Nanobody side-chain replacements against a Methylococcus tail assembly chaperone

This site posed a problem of mixed chemistry. On a largely helical surface of the Methylococcus tail assembly chaperone, nonpolar side chains lay among acidic and basic ones, so a binder had to cover greasy patches without stranding the neighboring charges.

Target sequence: MAFKLGTQEVLGKPIARKVMLPVCNEAGTPVNHQITLLYNRMTVEEIGAAYAALAEDARMLEALTGPELTAAVLDMHATHVLRLASGWREVQAEDGAEAAFTFDNVRALLNSVPKAYDRITEEFQKANRGGAALGN

Starting nanobody: QVQLQESGGGLVQAGGSLRLSCAASGYTRLIFSIGWYRQAPGKEREFVAAIYAFGFTEYADSVKGRFTISRDNAKNTVYLQMNSLKPEDTAVYYCAARTLLDRNYYYWGQGTQVTVSS

Predicted starting complex, target first:
């Protein structure tokens, strides 16, 4: 099958990737919880635009300090995740139902698991490099 | 305190368009989200659309592709452009704001009636 230039529809579906979230158990031992992120299929220019938007958002935080800065950074990080992905699996709301992929729920995950943002963004990079980031 | 004032509601025929406005005043610098909700008679209030501090927008499935939320920061005003209106869109539309200091507390406007005739 030849690669067809100029269409994202050939690839069609989001890129599903497993993301490991380290969370300490009751004994204090880190245990990975696995979730699935549904990453957008993005062109090089679209990825560049997303990271440029992140950089611009970060400049908007210059005047904030303390708890306001912490809250705004979480909002900024949640916004960036929402630019890179369109869904997730294996994330539950408090009632046990699947949690919808919304701003509030993404932010709640990032607030609950300190390494979540880094793990989600690292896995995006791997997905868009075809795994090259793992070896290099 | 945050105060919100909706405007722009009215009567429109199906297929028509309206633009709602939500003007915010008070301690607006800490607002991280302004959204639109609607309530039809005898029904629970439901989410329609929201815009967040860094420009991310969310829409209820029932309005995706027809409604667009936008913001004018100079006027502290959020707009809801409603196109291709259907009789099912008939409701009182409320705007609501949330702030960084208490993310579970909603500041509500008074509501504006939208009526879509068949």
């Amino acid at each position: 099958m030849a690669f067809k230039l100029g269409t994202q529809e050939v690839l069609g579906k989001p890129i599903a990737r497993k993301v490991m979230l380290p969370v300490c158990n009751e004994a204090g031992t880190p245990v990975n919880h696995q979730i699935t992120l549904l990453y957008n299929r993005m062109t090089v220019e679209e990825i560049g635009a997303a990271y440029a938007a992140l950089a611009e958002d970060a400049r908007m935080l210059e005047a904030l300090t303390g708890p306001e800065l912490t809250a705004a950074v979480l909002d900024m990080h949640a916004t960036h995740v929402l630019r890179l992905a369109s869904g997730w699996r294996e994330v539950q709301a408090e009632d046990g139902a699947e949690a919808a992929f919304t701003f509030d729920n993404v932010r709640a995950l990032l607030n609950s698991v300190p390494k979540a943002y880094d793990r989600i963004t690292e896995e995006f990079q791997k997905a868009n490099r075809g795994g090259a980031a793992l070896g290099n | 305190q945050v105060q919100l004032q909706e405007s722009g509601g009215g009567l429109v025929q199906a297929g028509g368009s309206l633009r709602l406005s939500c003007a915010a005043s008070g301690y607006t610098r800490l607002i991280f989200s302004i959204g639109w909700y609607r309530q039809a008679p005898g029904k629970e209030r439901e989410f329609v659309a929201a815009i967040y501090a860094f420009g991310f927008t969310e829409y209820a499935d029932s309005v995706k592709g027809r409604f667009t939320i936008s913001r004018d920061n100079a006027k502290n005003t959020v707009y809801l452009q409603m196109n291709s209106l259907k009789p099912e869109d008939t409701a009182v539309y409320y705007c609501a704001a949330r702030t960084l200091l208490d993310r579970n507390y909603y500041y509500w406007g008074q509501g504006t009636q939208v009526t879509v005739s068949s």

Residues were numbered sequentially along each chain, not by an antibody scheme. All structures and binding changes were computational predictions, and none was checked experimentally. Replacements refer to the nanobody, and each variant was compared with the parent, the best design up to that point.

1. F54Y/F56L altered CDR2, where F54 had packed against target D57, M60, L61, D75, M76 and T79, and F56 against target L82 and F103. Predicted affinity was far lower. No reliable pose emerged; burying a hydroxyl or losing a ring could each have been costly.

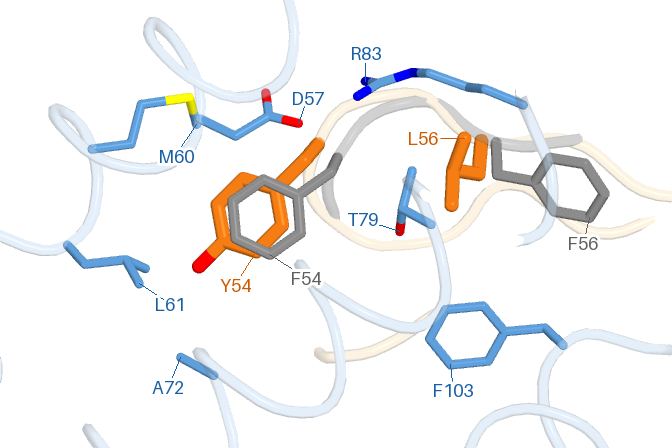
F54Y/F56L overlaid on the parent's pose near target L61, T79 and F103, with old side chains gray, new ones orange and target residues blue. Throughout, dashed lines are the polar contacts of just the one model drawn; the discussion ignores those that don't recur across predictions.

2. F54M/F56V replaced the same rings, which lay against the target's L61–T79 patch and L82/F103 pair. Computed binding went down sharply. The complex could not be modelled confidently, perhaps because flexible methionine and short valine substituted poorly for flat aromatic surfaces.

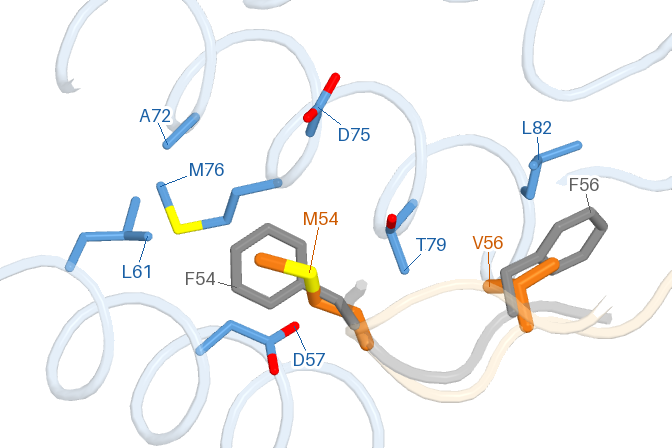
F54M/F56V near target L61, M76, T79 and L82.

3. F56Y/L100R changed the ring touching target L82 and F103 and a CDR3 leucine touching target A71. This variant ranked higher and became the parent. Y56 kept the same partners, while R100 packed against target A72 and formed a salt bridge with D75. Charge pairing may have helped, but neither replacement was tested alone.

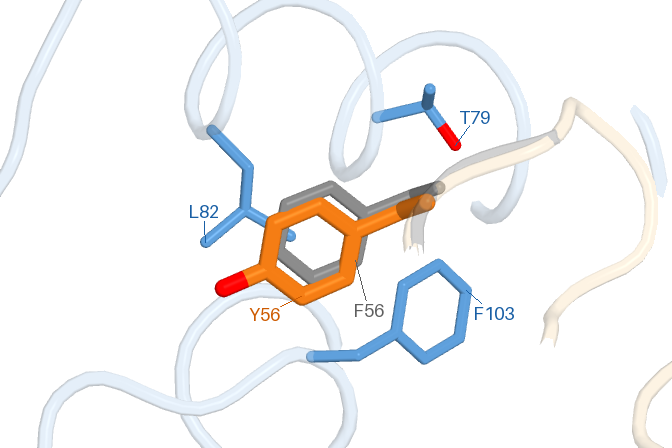
F56Y beside target T79, L82 and F103.

4. Y52S/F54Y acted on CDR2, where Y52 had touched target F103 and F54 had contacted target D57, L61, D75, M76 and T79. The pair was predicted to destabilize the complex severely. No dependable pose remained. Tyrosine at 54 was again suspect, although serine also removed a packing ring.

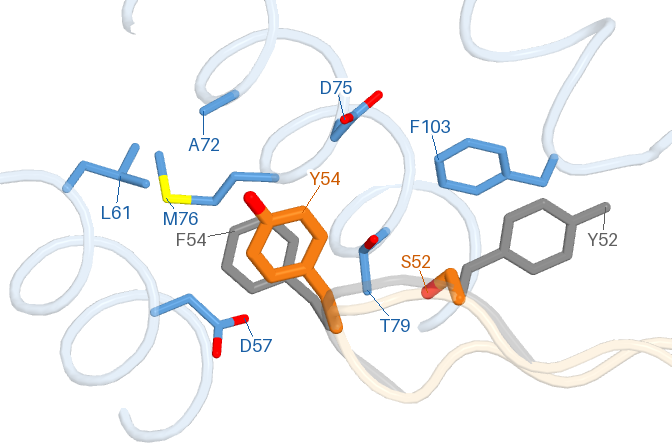
Y52S/F54Y overlaid on the parent's pose near target L61, T79 and F103.

5. F32P/Y52I replaced a CDR1 ring and a CDR2 ring, both resting on target F103. The variant ranked far lower. I52 still reached that residue, but P32 made no steady contact. Nanobody R29 gained contact with target L64, and R100 with target A71 and D75. Proline may have strained the backbone, or isoleucine may have covered less surface.

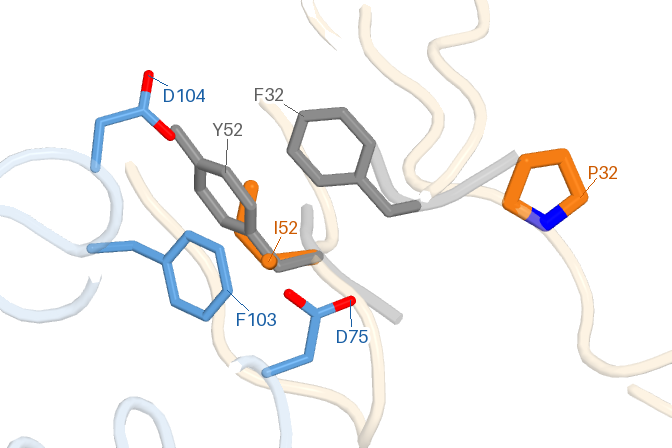
F32P/Y52I near target D75, F103 and D104.

6. F32A/D102N shortened the CDR1 residue touching target F103 and neutralized a CDR3 aspartate with no steady partner. Computed binding went up, and both replacements were kept. A32 only grazed target D75, and N102 remained unengaged. Nanobody L101 now packed against target P67 and E68, while R100 lost its salt bridge. CDR3 may have resettled, or benefited from shedding negative charge near an acidic surface.

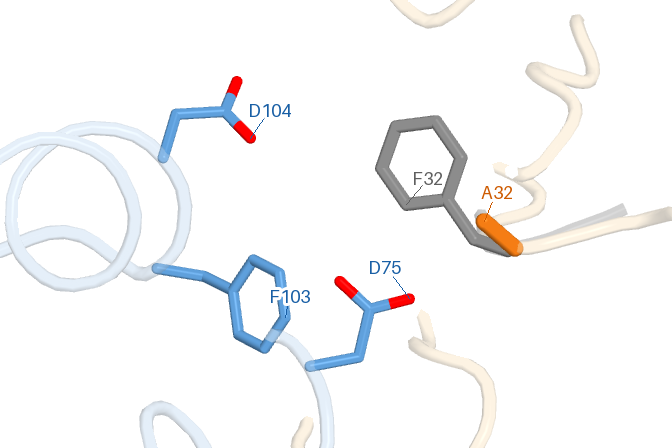
F32A near target D75, F103 and D104.

7. L30F/R103F replaced a CDR1 leucine that brushed target E68 and a CDR3 arginine that paired with target D75 while lying against the like-charged R107. The change was expected to hurt binding. F30 packed against target E68, and the new CDR3 phenylalanine against target F103 and R107. Added packing and relief from repulsion apparently did not repay the lost salt bridge.

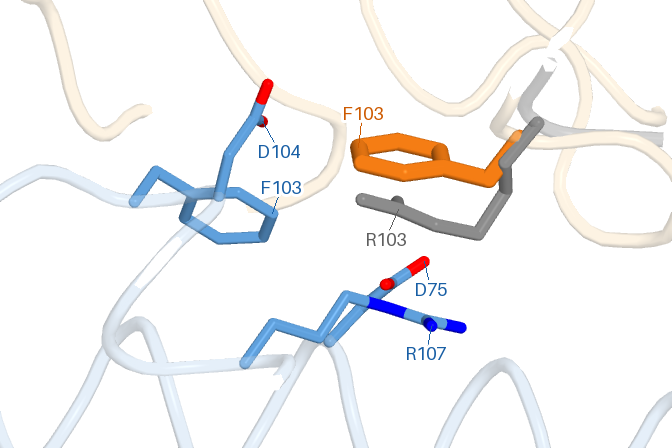
R103F among target D75, F103, D104 and R107.

8. R29K/R100L exchanged an unengaged CDR1 arginine and a CDR3 arginine that now only skimmed target L64, E68, A71, A72 and D75. Predicted affinity was higher, making this the parent. K29 had no steady contact, while the restored L100 packed against target A71 and A72. Leucine plausibly suited these alanines better than an arginine without its salt bridge, though K29 may have contributed.

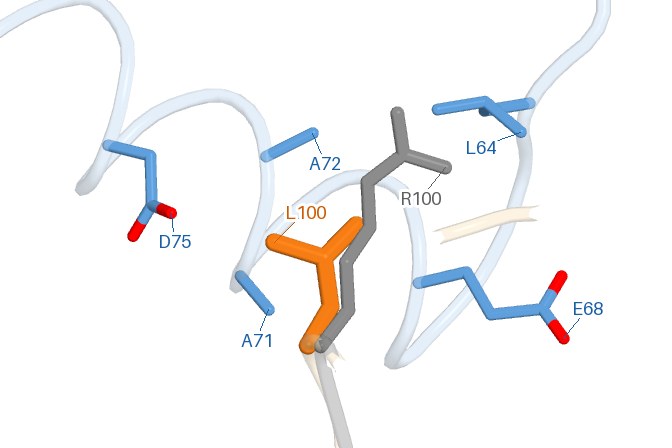
R100L near target E68, A71, A72 and D75.

9. L30I/Y56L changed the residues touching target E68 and target L82/F103, respectively. The ranking was essentially unchanged, and the parent was retained. I30 added contact with target L64, and L56 kept the tyrosine's partners. Position 56 thus seemed not to require a ring, pointing to F54Y as the likelier problem in variant 1.

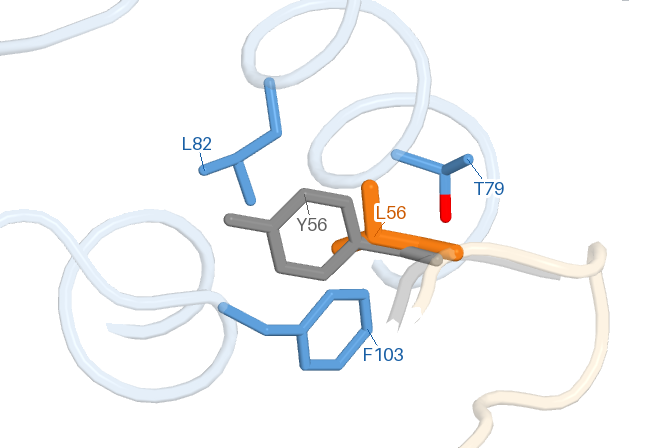
Y56L beside target T79, L82 and F103.

10. F54H/Y56L combined that leucine with a replacement for F54, which lay in the target's L61–T79 patch and hydrogen-bonded through its backbone to target R83. Computed binding fell steeply. No credible pose was found. Since L56 had just been tolerated, the smaller, more polar histidine was probably responsible.

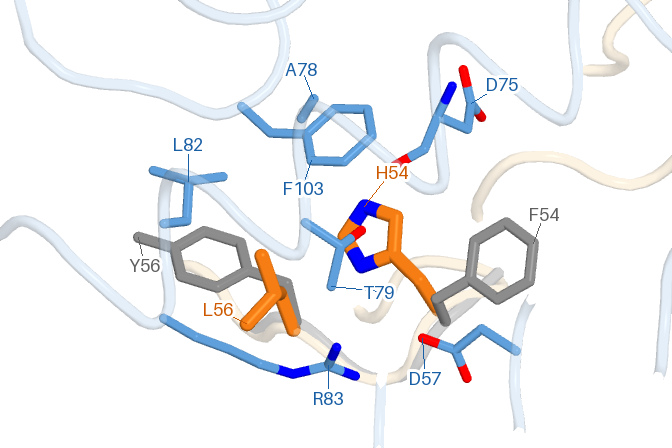
F54H/Y56L overlaid on the parent's pose near target T79, L82, R83 and F103.

11. L100I/R103S altered CDR3, where L100 covered target A71 and A72, and R103 formed salt bridges with target D75 and D104. This variant ranked much lower. I100 kept both alanines and reached target E68, but S103 had no steady contact, and the backbone bond from F54 to target R83 disappeared. Lost charge pairing was the likeliest cause.

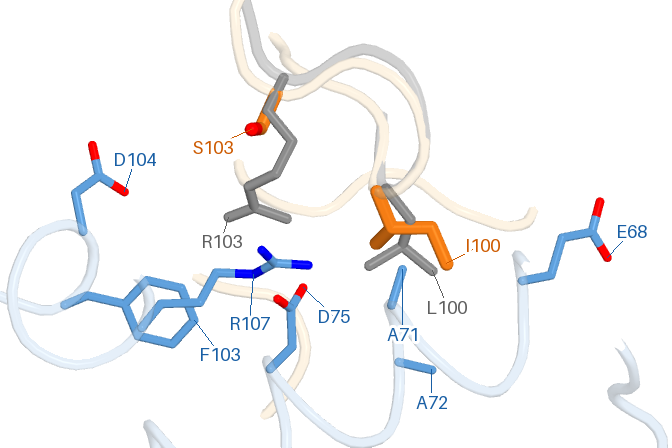
L100I/R103S near target A71, A72, D75 and D104.

12. R98T/L100V replaced the CDR3 arginine paired with target D104 and the leucine on target A71 and A72. Predicted affinity dropped greatly. T98 made no steady contact, V100 touched only A71, and F54 again lost its bond to target R83. Weaker electrostatics and thinner packing may both have mattered.

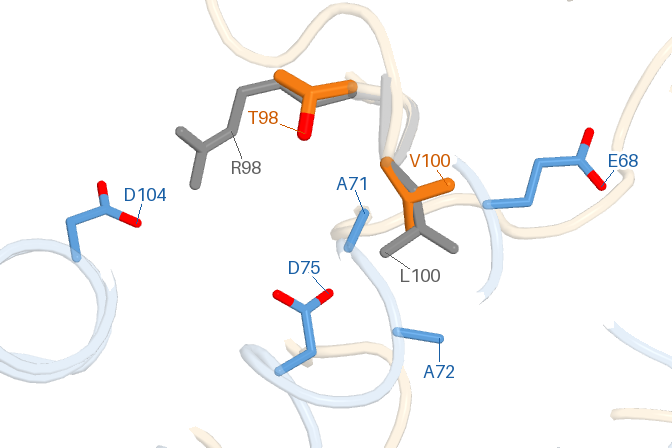
R98T/L100V near target A71, A72 and D104.

13. R98H/L101I changed that same partner of target D104 and the leucine on target P67 and E68. The pair was predicted to destabilize the complex. I101 preserved its contacts, whereas H98 made no lasting ones, suggesting that short, mostly neutral histidine could not replace arginine.

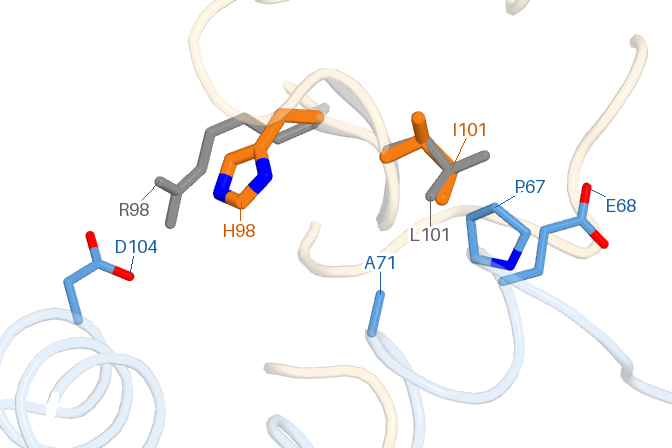
R98H/L101I near target P67, E68 and D104.

14. F54V/Y56P replaced the rings on the target's L61–T79 patch and L82/F103 pair. The variant ranked far below the parent. Its pose was unresolved; valine probably underfilled the patch, and proline may have distorted CDR2.

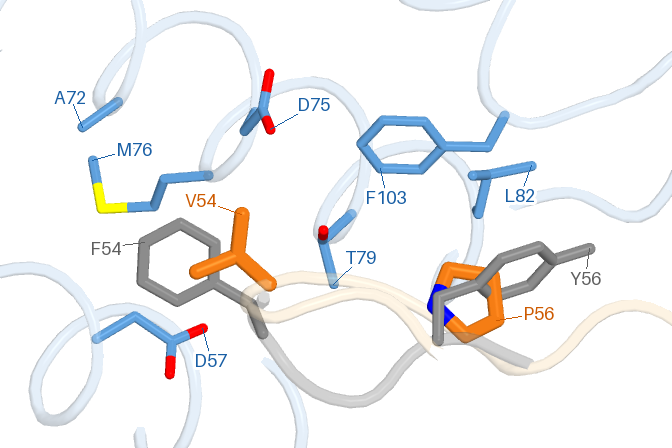
F54V/Y56P overlaid on the parent's pose near target M76, T79, L82 and F103.

15. F54R/E58A changed F54 and a CDR2 glutamate that touched target T102 and F103 and hydrogen-bonded to the latter's backbone. These replacements were expected to hurt binding badly. No trustworthy pose resulted. Arginine brought charge to a largely nonpolar patch and alanine could not supply the hydrogen bond, so either might have been responsible.

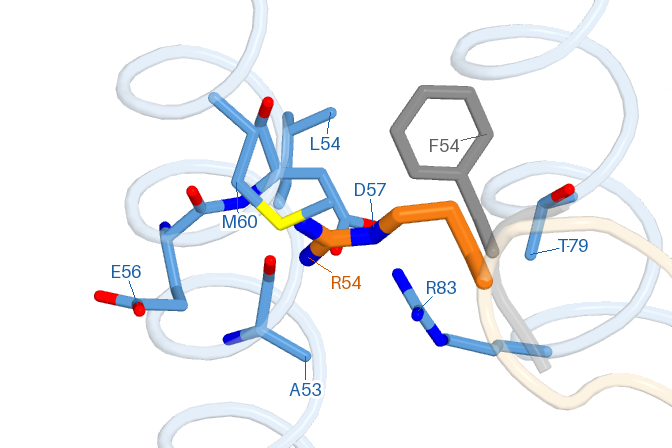
F54R overlaid on the parent's pose near target D57, M60, T79 and R83.

Variant 8 was the best overall. It differed from the start by R29K/F32A/F56Y/D102N, ranked far higher and had a confidently predicted interface.

Final nanobody: QVQLQESGGGLVQAGGSLRLSCAASGYTKLIASIGWYRQAPGKEREFVAAIYAFGYTEYADSVKGRFTISRDNAKNTVYLQMNSLKPEDTAVYYCAARTLLNRNYYYWGQGTQVTVSS

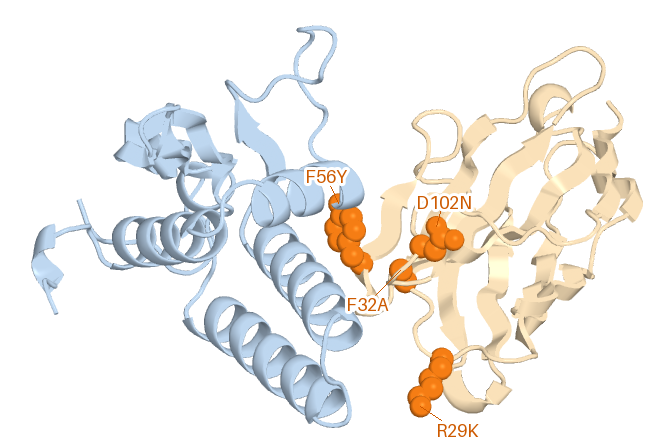
The final complex, with the target pale blue, the nanobody pale orange and side chains differing from the start as orange spheres.

The predictions favored phenylalanine at nanobody position 54, against target M60, L61, M76 and T79. Every variant replacing it lost a reliable pose, although each carried a second replacement. They also favored arginines at 98 and 103, paired with target D104 and D75, despite nearby R107. Around these, the preferred design placed Y52 and Y56 on target F103, E58 against its backbone, L100 on target A71/A72 and L101 on target P67/E68. Leucine appeared acceptable at 56, and position 32 needed no ring. The changes to avoid were smaller, more polar or nonaromatic residues at 54, neutral residues at 98 or 103 and, less certainly, proline at 32 or 56.